A binder for this site on an RRM domain-containing protein from Cryptosporidium has to handle mixed chemistry. Aromatic and aliphatic side chains lie among acidic and basic ones, across strands, loops and the end of a helix.

Target sequence: MSNNSRILYVRQLPYDISSTDLYDIFGRHGTIRQIRRGVGEDTKGTAFVVYDEIEDAKSALKQLSGFQVSGRYLTVLFFNNKSHY

Starting antibody Fv: VH: DVQLKQSGPGLVQPSQSLSITCTVSGFSLTDSIVHWVRQSPGKGLEWLGVIFLNGRIYYNAAFISRLTISKDNSKSQVFFKMNSLQANDTGIYYCGRDPGSGEIDYWGQGTSVTVSS VL: DIQMTQTTSSLSASLGDRVTISCRASQDIYKELNWYQQKPDGTVKLLIYYASRLQSGVPSRFSGSGSGTDYSLTISNLEQEDIATYFCQQHYSIPHTFGGGTKLEIK

Computed backbone of the complex, before any changes:
């Protein structure tokens, strides 16, 4: 298992989700360093969530992947730098 | 190369159980989502359920009382079990990979299931 | 549940033709729509995701378009290998639902 990261990649977010909502949802799992929302047509409904600690990112992934928001489920994955350009 | 290979019986007696194992390769079940879908003459394609990388499961409400999905990450296997089969459950059952954005980008070969009346 | 309707269940066309297959959702699905190809032997492949994005390895003669409730799949320059049934699917909300399919035959 090599999927430990303090950066989470989140997909299938409601397009109208607010930054406040994102901090409320993800901040329950630890101190957030940064959230970057996708704003373009290719990245709408996604976000990167950066924690200070890997263990908080692991906790968030475990609790939140598949979490249902407004009749949709969201997907939470570890961000893998080797697969990103 | 991403592959999903399915096993399981093709002929099932009424009221018995169907079990299908979906063995995956070319990706890890800790990094992907797996859906189950069937195709029947009466209802076409039906989404049956999904299991997430973290083990969370959602079932189609029409099947929740008799369907169990589970997995073993270390064996790269997803398990499908449906109880109390009837003739209208005859069809082709598929597993499929979702890379995280809702599409099934790779499908298993399908398991043809006939429930004799 | 969101119903997906493909009003045309069967199409017949000639090699080289341009064919358009329609799909309608019972509510806005915000382009969260996929197109799948099922060959006669039962193998299924993803063609288009997010209404218009071409899946890797799929020929560029396939394209998708639409928004809101109305979506379409277009196959230009039809080839013999395109004999299949084509399904749309929404993934906006669970349960994910499929259209009834459009069977394409080549004269």
């Amino acid at each position: 298992m090599s999927n430990n990261s303090r950066i989470l990649y989140v997909r299938q977010l409601p397009y109208d989700i607010s930054s406040t909502d994102l901090y409320d949802i993800f901040g329950r799992h630890g101190t957030i360093r940064q959230i970057r929302r996708g704003v373009g047509e290719d990245t709408k409904g996604t976000a990167f969530v950066v924690y200070d600690e890997i263990e908080d990112a692991k906790s968030a992934l475990k609790q939140l992947s598949g979490f249902q928001v407004s009749g949709r489920y969201l997907t939470v994955l570890f961000f893998n730098n080797k697969s990103h350009y | 190369d991403v592959q999903l290979k399915q096993s399981g019986p093709g002929l099932v007696q009424p009221s018995q159980s169907l079990s299908i194992t979906c063995t995956v390769s070319g990706f890890s079940l800790t990094d992907s989502i797996v859906h189950w879908v069937r195709q029947s003459p009466g209802k076409g394609l039906e989404w049956l359920g999904v299991i997430f990388l973290n083990g969370r499961i959602y079932y189609n409400a029409a099947f929740i009382s008799r369907l169990t999905i589970s997995k073993d990450n270390s064996k790269s296997q997803v398990f499908f079990k449906m109880n109390s089969l009837q003739a209208n459950d005859t069809g082709i059952y598929y597993c499929g990979r979702d890379p995280g954005s809702g599409e099934i980008d790779y499908w298993g070969q399908g398991t043809s299931v006939t429930v004799s009346s | 549940d969101i119903q997906m309707t493909q009003t045309t269940s069967s199409l017949s066309a000639s090699l080289g033709d341009r064919v358009t297959i329609s799909c309608r959702a019972s509510q806005d699905i915000y382009k969260e729509l996929n197109w799948y190809q099922q060959k006669p032997d039962g193998t299924v492949k993803l063609l288009i995701y997010y209404a218009s994005r071409l899946q890797s390895g799929v020929p560029s003669r396939f394209s998708g378009s639409g928004s809101g409730t109305d979506y379409s799949l277009t196959i230009s320059n039809l080839e013999q290998e395109d004999i299949a049934t084509y399904f749309c699917q929404q993934h906006y909300s669970i349960p994910h639902t499929f259209g009834g399919g459009t069977k394409l035959e080549i004269k």

Numbering runs sequentially along each chain, not by an antibody scheme. Antibody residues are marked heavy or light, and all others are the target's. Every structure and binding effect here is computed rather than measured, and may be mistaken.

## Round 1: heavy 58 and 101, light 30

The swaps are heavy Y58H + heavy S101Q + light Y30Q. In CDR-H2, heavy Tyr58 hydrogen-bonds to the Gly66 backbone and also touches Gln68 and Tyr73. Heavy Ser101 (CDR-H3) meets Arg11, and light Tyr30 (CDR-L1) meets Tyr15.

The trio is worth a look, because it is predicted to improve binding, and it becomes the running best. Heavy His58 keeps the backbone bond, light Gln30 stays against Tyr15, and heavy Gln101 hydrogen-bonds to Arg11 and reaches His84. Glutamine's greater reach may help, but no swap can be credited alone.

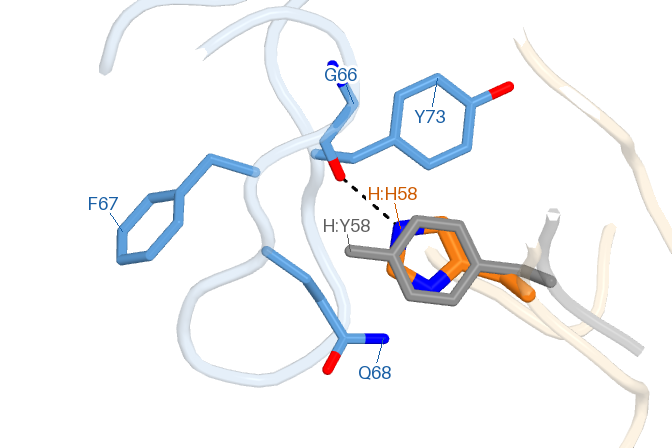
Heavy Y58H near Gly66, Gln68 and Tyr73, with the old side chain gray, the new one orange and target residues blue. Only one of the repeated predictions is pictured each time, with dashes for its possible hydrogen bonds; the text goes by what most predictions agree on, which may be fewer bonds.

## Round 2: light 94

Light I94G removes a CDR-L3 side chain that rests against Gly71 and Tyr73, at a position whose backbone hydrogen-bonds to Gly71.

The change is predicted to help binding and is carried forward. The backbone bond survives, and heavy Trp47, a framework residue, now meets Tyr73. Losing bulk probably lets that ring settle closer to the antibody.

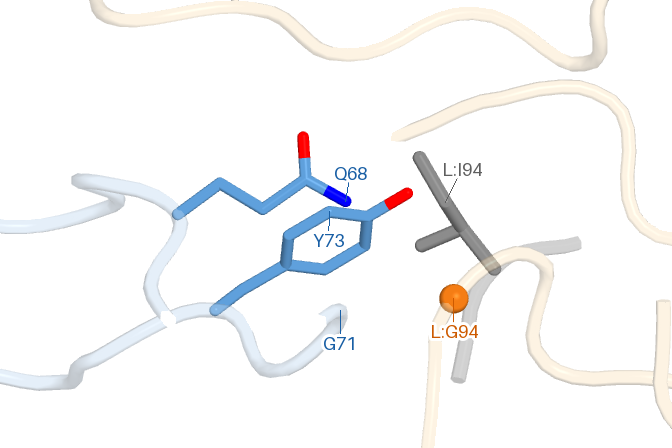
Light I94G with Gln68, Gly71 and Tyr73.

## Round 3: heavy 52 and 53, light 91

The swaps are heavy F52D + heavy L53R + light H91F. In CDR-H2, heavy Phe52 covers Ser65, Gly66 and Tyr73, while heavy Leu53 touches Ser65 and Leu77. The backbone of light His91 (CDR-L3) bonds to Gln12.

Given these swaps, the model would expect greatly diminished binding, and they are dropped. No reliable arrangement of the complex emerges. Putting charges into nonpolar contacts is a plausible cause, though the effects cannot be separated.

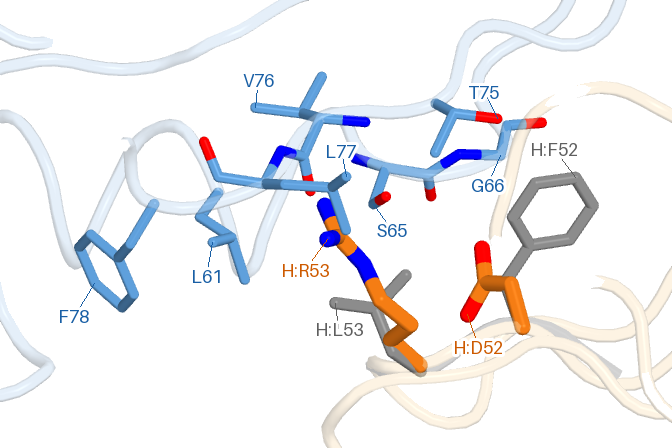
Heavy F52D + heavy L53R, overlaid on the earlier pose, near Ser65, Gly66 and Leu77.

## Round 4: light 32

Light E32R reverses a charge in CDR-L1. The glutamate forms a salt bridge with Arg72 and hydrogen-bonds to Gln12 and Tyr15.

Next to the running best, this variant is predicted to bind far worse, and it is discarded. It cannot be placed on the target with confidence. An arginine facing Arg72 likely turns attraction into repulsion.

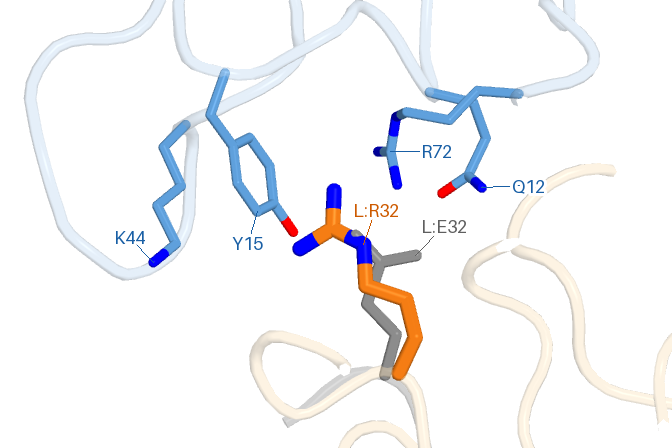
Light E32R, overlaid on the earlier pose, with Gln12, Tyr15, Lys44 and Arg72.

## Round 5: heavy 54

Heavy N54L replaces a CDR-H2 asparagine that lies against Lys62 and Ser65 and hydrogen-bonds to their backbone, where the helix ends.

The swap is predicted to impair binding and is not kept. Leucine touches Leu61 and Lys62, but its side chain cannot hydrogen-bond. Its modest nonpolar contact apparently fails to repay what is lost.

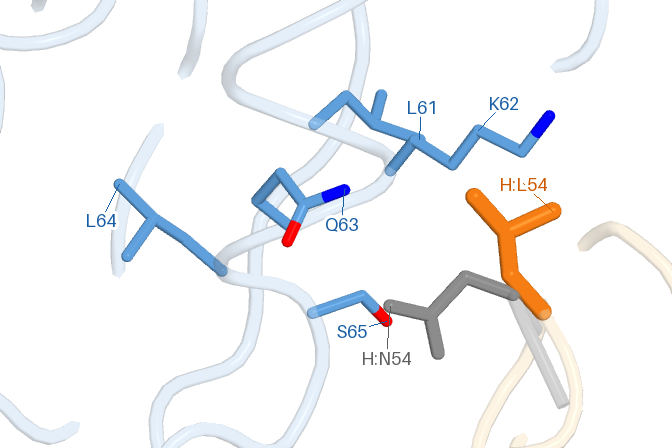
Heavy N54L beside the stretch from Leu61 to Ser65.

## Round 6: heavy 54

Heavy N54W puts a large ring in place of the same asparagine, the partner of Lys62 and Ser65.

The change is predicted to be roughly neutral for binding, so the running best stands. Like leucine, tryptophan touches Leu61 and Lys62 and loses the backbone bonds. Its broader surface may compensate, though the contacts do not clearly explain the difference.

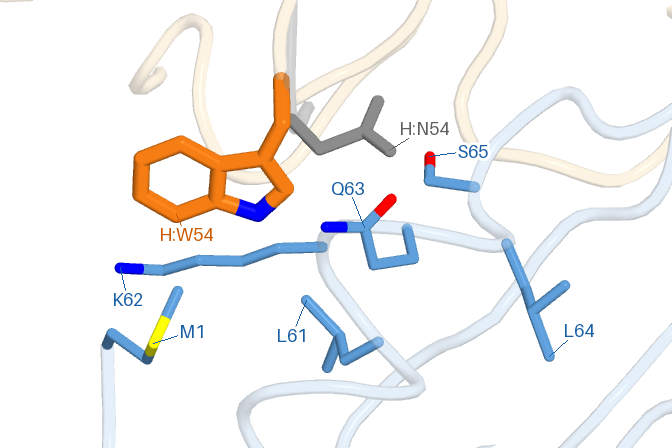
Heavy N54W with Leu61, Lys62 and Ser65.

## Round 7: heavy 100 and 101, light 30

The swaps are heavy G100L + heavy Q101S + light Q30Y, the latter two restoring starting residues. In CDR-H3, heavy Gly100 bonds to Arg11 through its backbone and heavy Gln101 leans on Arg11. Light Gln30 touches Tyr15 and bonds to Lys44.

Given this set, the model would expect diminished binding, and it is left behind. Heavy Leu100 keeps its bond and reaches Leu77, but heavy Leu53 loses that partner. Heavy Ser101 only grazes Arg11 and Gln12, and light Tyr30 meets Tyr15 without bonding to Lys44. Crowding and lost polar contact could both contribute.

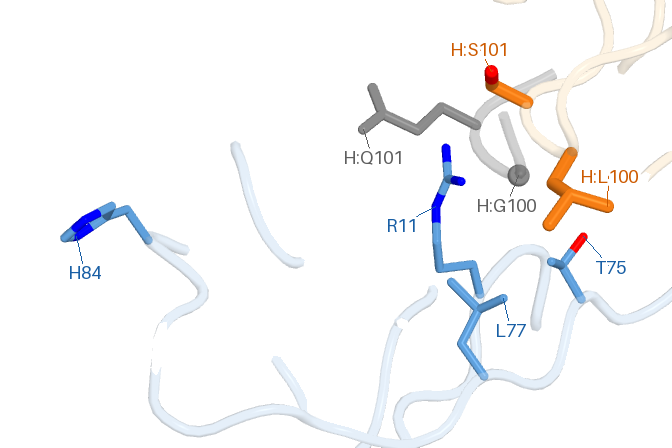
Heavy G100L + heavy Q101S with Arg11, Thr75, Leu77 and His84.

## Round 8: heavy 52, light 30 and 53

The swaps are heavy F52R + light Q30L + light R53M. Heavy Phe52 lies over Ser65, Gly66 and Tyr73, light Gln30 meets Tyr15 and Lys44, and light Arg53 (CDR-L2) pairs with Asp42.

Against the running best, the variant is expected to bind much worse, and it is rejected. No dependable binding mode is found. An aromatic contact, a hydrogen-bonding group and a salt bridge are given up together, and any could matter.

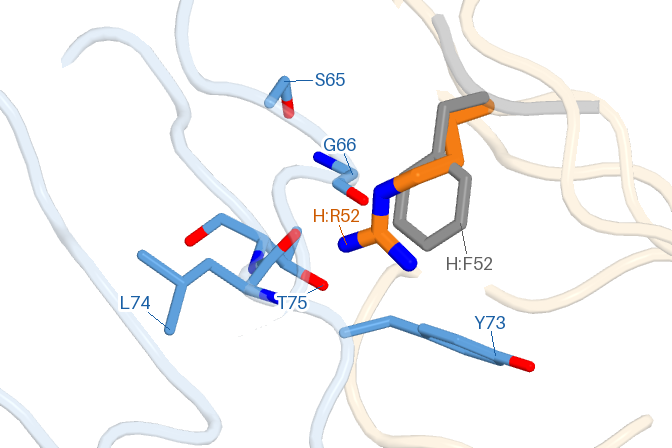
Heavy F52R, overlaid on the earlier pose, near Ser65, Gly66 and Tyr73.

## Round 9: light 32

Light E32D shortens the acid that pairs with Arg72 and bonds to Gln12 and Tyr15.

The swap is predicted to improve binding, giving a new running best. Aspartate gives up Gln12 but keeps the salt bridge and the Tyr15 bond, and now sits against Tyr15. Light Tyr50 gains a bond to Lys44 as light Gln30 loses one. The shorter acid probably supplies the same charge with a snugger fit.

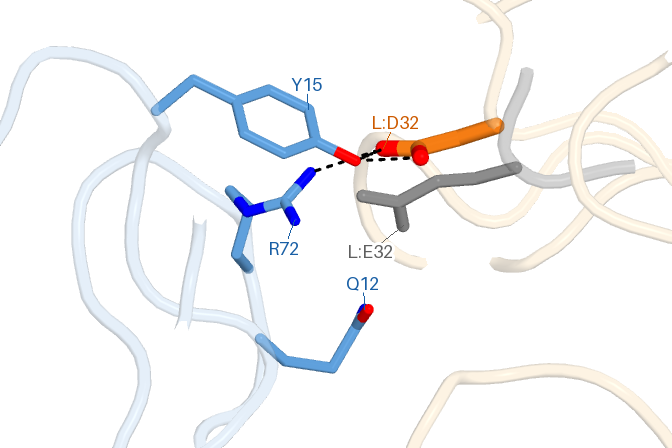
Light E32D with Gln12, Tyr15 and Arg72.

## Round 10: light 94

Light G94A adds a methyl group to the glycine whose backbone bonds to Gly71.

The change is predicted to hurt binding, so glycine stays. Alanine keeps the bond and touches Tyr73, but light His96 loses Tyr73 and light Ser93 loses its bond to the Gly71 backbone. As with isoleucine, a side chain here seems to hinder its neighbors.

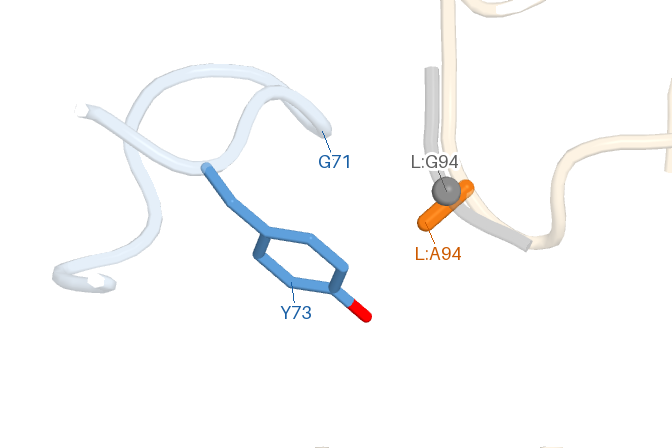
Light G94A with Gly71 and Tyr73.

## Round 11: heavy 56

Heavy R56H replaces a CDR-H2 arginine that bonds to the backbone of Gln63 and Ser65 and lies along Gly66 and Phe67.

Given this swap, the model would expect essentially unaltered binding, and arginine is retained. Histidine keeps the Ser65 bond and the Gly66 contact, suggesting that the reach to Gln63 and Phe67 adds little.

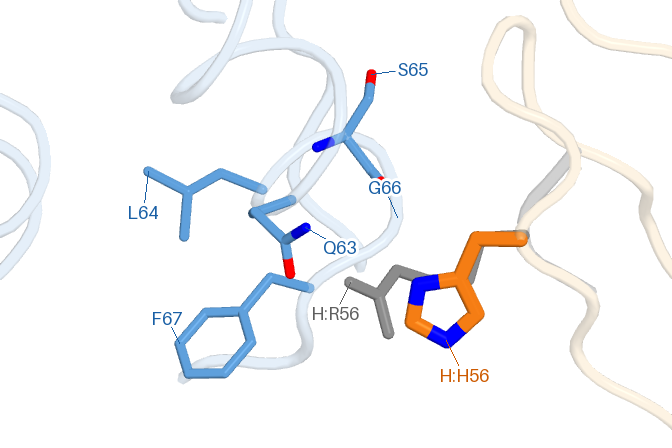
Heavy R56H beside the stretch from Gln63 to Phe67.

## Round 12: heavy 53

Heavy L53K puts a charged side chain where leucine touches Ser65 and Leu77.

Next to the running best, this variant is predicted to bind far worse, and it is dropped. Lysine keeps Ser65 and bonds to the Val76 backbone but leaves Leu77, while heavy Asn54 loses a bond to the Leu61 backbone. The new bond probably cannot offset stripping water from a charge in these nonpolar surroundings.

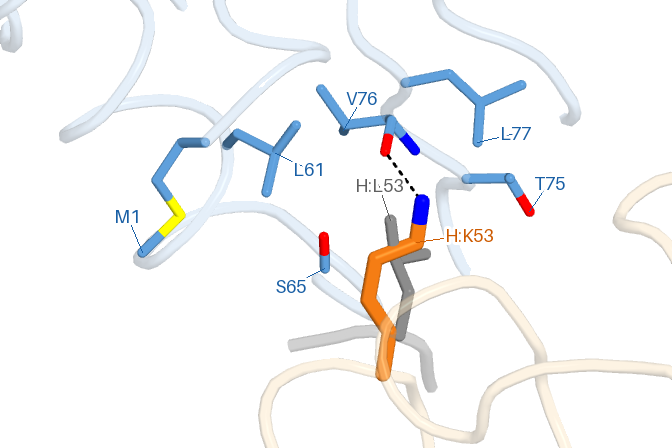
Heavy L53K with Leu61, Ser65, Val76 and Leu77.

## Round 13: heavy 99 and 101, light 94

The swaps are heavy P99A + heavy Q101G + light G94L. In CDR-H3, the heavy Pro99 backbone bonds to Arg11, which heavy Gln101 also touches. Light Gly94 bonds to Gly71.

The set is predicted to impair binding severely and is not adopted. Heavy Ala99 and Gly101 merely brush Arg11, although heavy Glu103 gains a salt bridge to it. Light Leu94 meets Tyr73, heavy Trp47 no longer does, and light 93 and 94 both lose their Gly71 bonds. A looser CDR-H3 and a crowded CDR-L3 may share the blame.

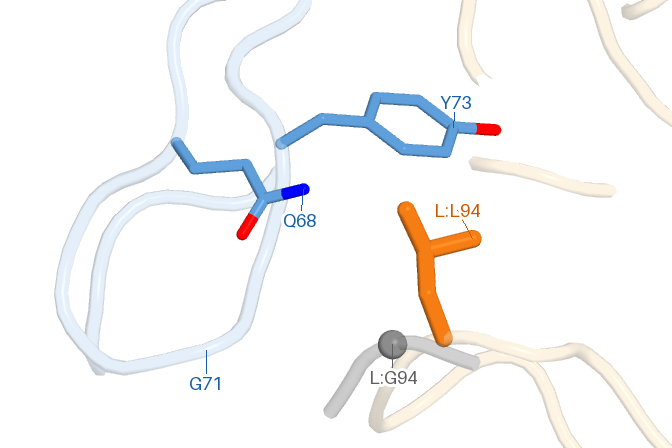
Light G94L with Gln68, Gly71 and Tyr73.

## Round 14: heavy 54 and 56, light 53

The swaps are heavy N54H + heavy R56L + light R53A. Heavy Asn54 bonds to the backbone of Leu61, Lys62 and Ser65, heavy Arg56 to that of Gln63 and Ser65, and light Arg53 pairs with Asp42.

The change is predicted to hurt binding badly and is discarded. All those polar links vanish. Heavy His54 touches only Lys62, heavy Leu56 only Gly66, and light Ala53 has no lasting partner. The accumulated losses are the likely cause.

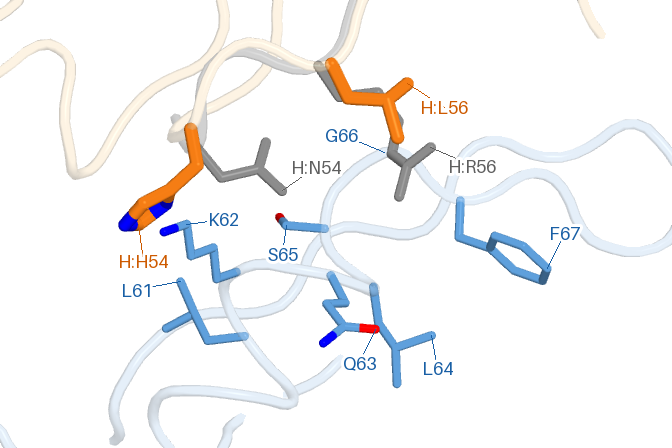
Heavy N54H + heavy R56L along the stretch from Leu61 to Phe67.

## Round 15: heavy 101, light 30 and 94

The swaps are heavy Q101S + light Q30Y + light G94L. The old residues meet Arg11, Tyr15 and the Gly71 backbone, respectively.

Given these swaps, the model would expect sharply diminished binding, so the running best stands. Each new residue keeps its partner, with heavy Ser101 hydrogen-bonding to Arg11. Light Leu94 also touches Tyr73, while heavy Trp47 loses that ring, light Ser93 loses Gly71 and light Tyr50 loses Lys44. Bulk at light 94 is again a suspect, though it is not tested alone here.

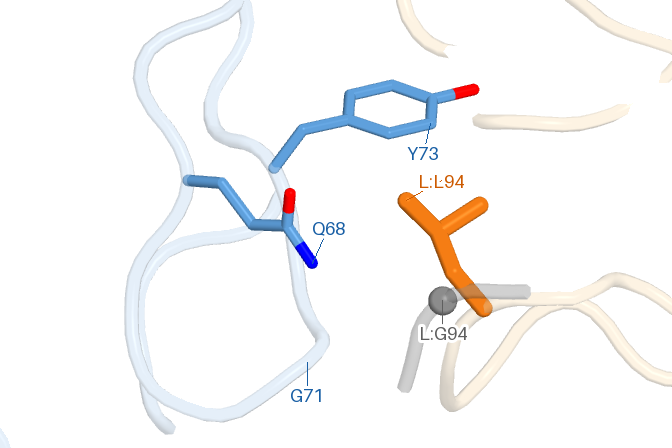
Light G94L shown beside Gln68, Gly71 and Tyr73.

## The resulting design

The overall best comes from round 9 and carries heavy Y58H + heavy S101Q + light Y30Q + light E32D + light I94G. It is predicted to bind far better than the start, with a confidently modelled interface.

Final sequence: VH: DVQLKQSGPGLVQPSQSLSITCTVSGFSLTDSIVHWVRQSPGKGLEWLGVIFLNGRIHYNAAFISRLTISKDNSKSQVFFKMNSLQANDTGIYYCGRDPGQGEIDYWGQGTSVTVSS VL: DIQMTQTTSSLSASLGDRVTISCRASQDIQKDLNWYQQKPDGTVKLLIYYASRLQSGVPSRFSGSGSGTDYSLTISNLEQEDIATYFCQQHYSGPHTFGGGTKLEIK

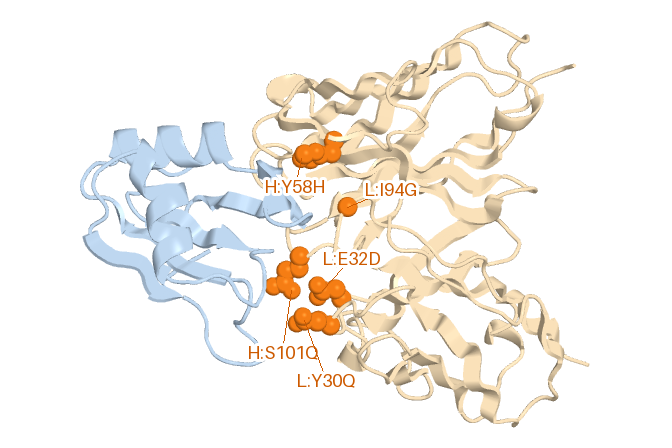
The final complex, with the target pale blue, the antibody pale orange and the changed side chains as orange spheres.

## What this target wants

The clearest preferences come from single swaps. The predictions favor a short acid at light 32, facing Arg72 and Tyr15, and nonpolar leucine at heavy 53, beside Leu77. They favor glycine at light 94, which appears to leave Tyr73 free for heavy Trp47 and light His96.

Along the backbone from Leu61 to Gly66, they support hydrogen-bonding side chains: asparagine at heavy 54 and arginine or histidine at heavy 56. Tryptophan at heavy 54 does about as well without those bonds.

Evidence elsewhere comes only from grouped swaps. It leans toward heavy Phe52 and His58 near Gly66 and Tyr73, heavy Pro99, Gly100 and Gln101 near Arg11 and Thr75, light Gln30 at Tyr15, and light Arg53 opposite Asp42.

The predictions argue against positive charge at light 32 or heavy 53, leucine at heavy 54, even a methyl group at light 94, and removing several polar links at once.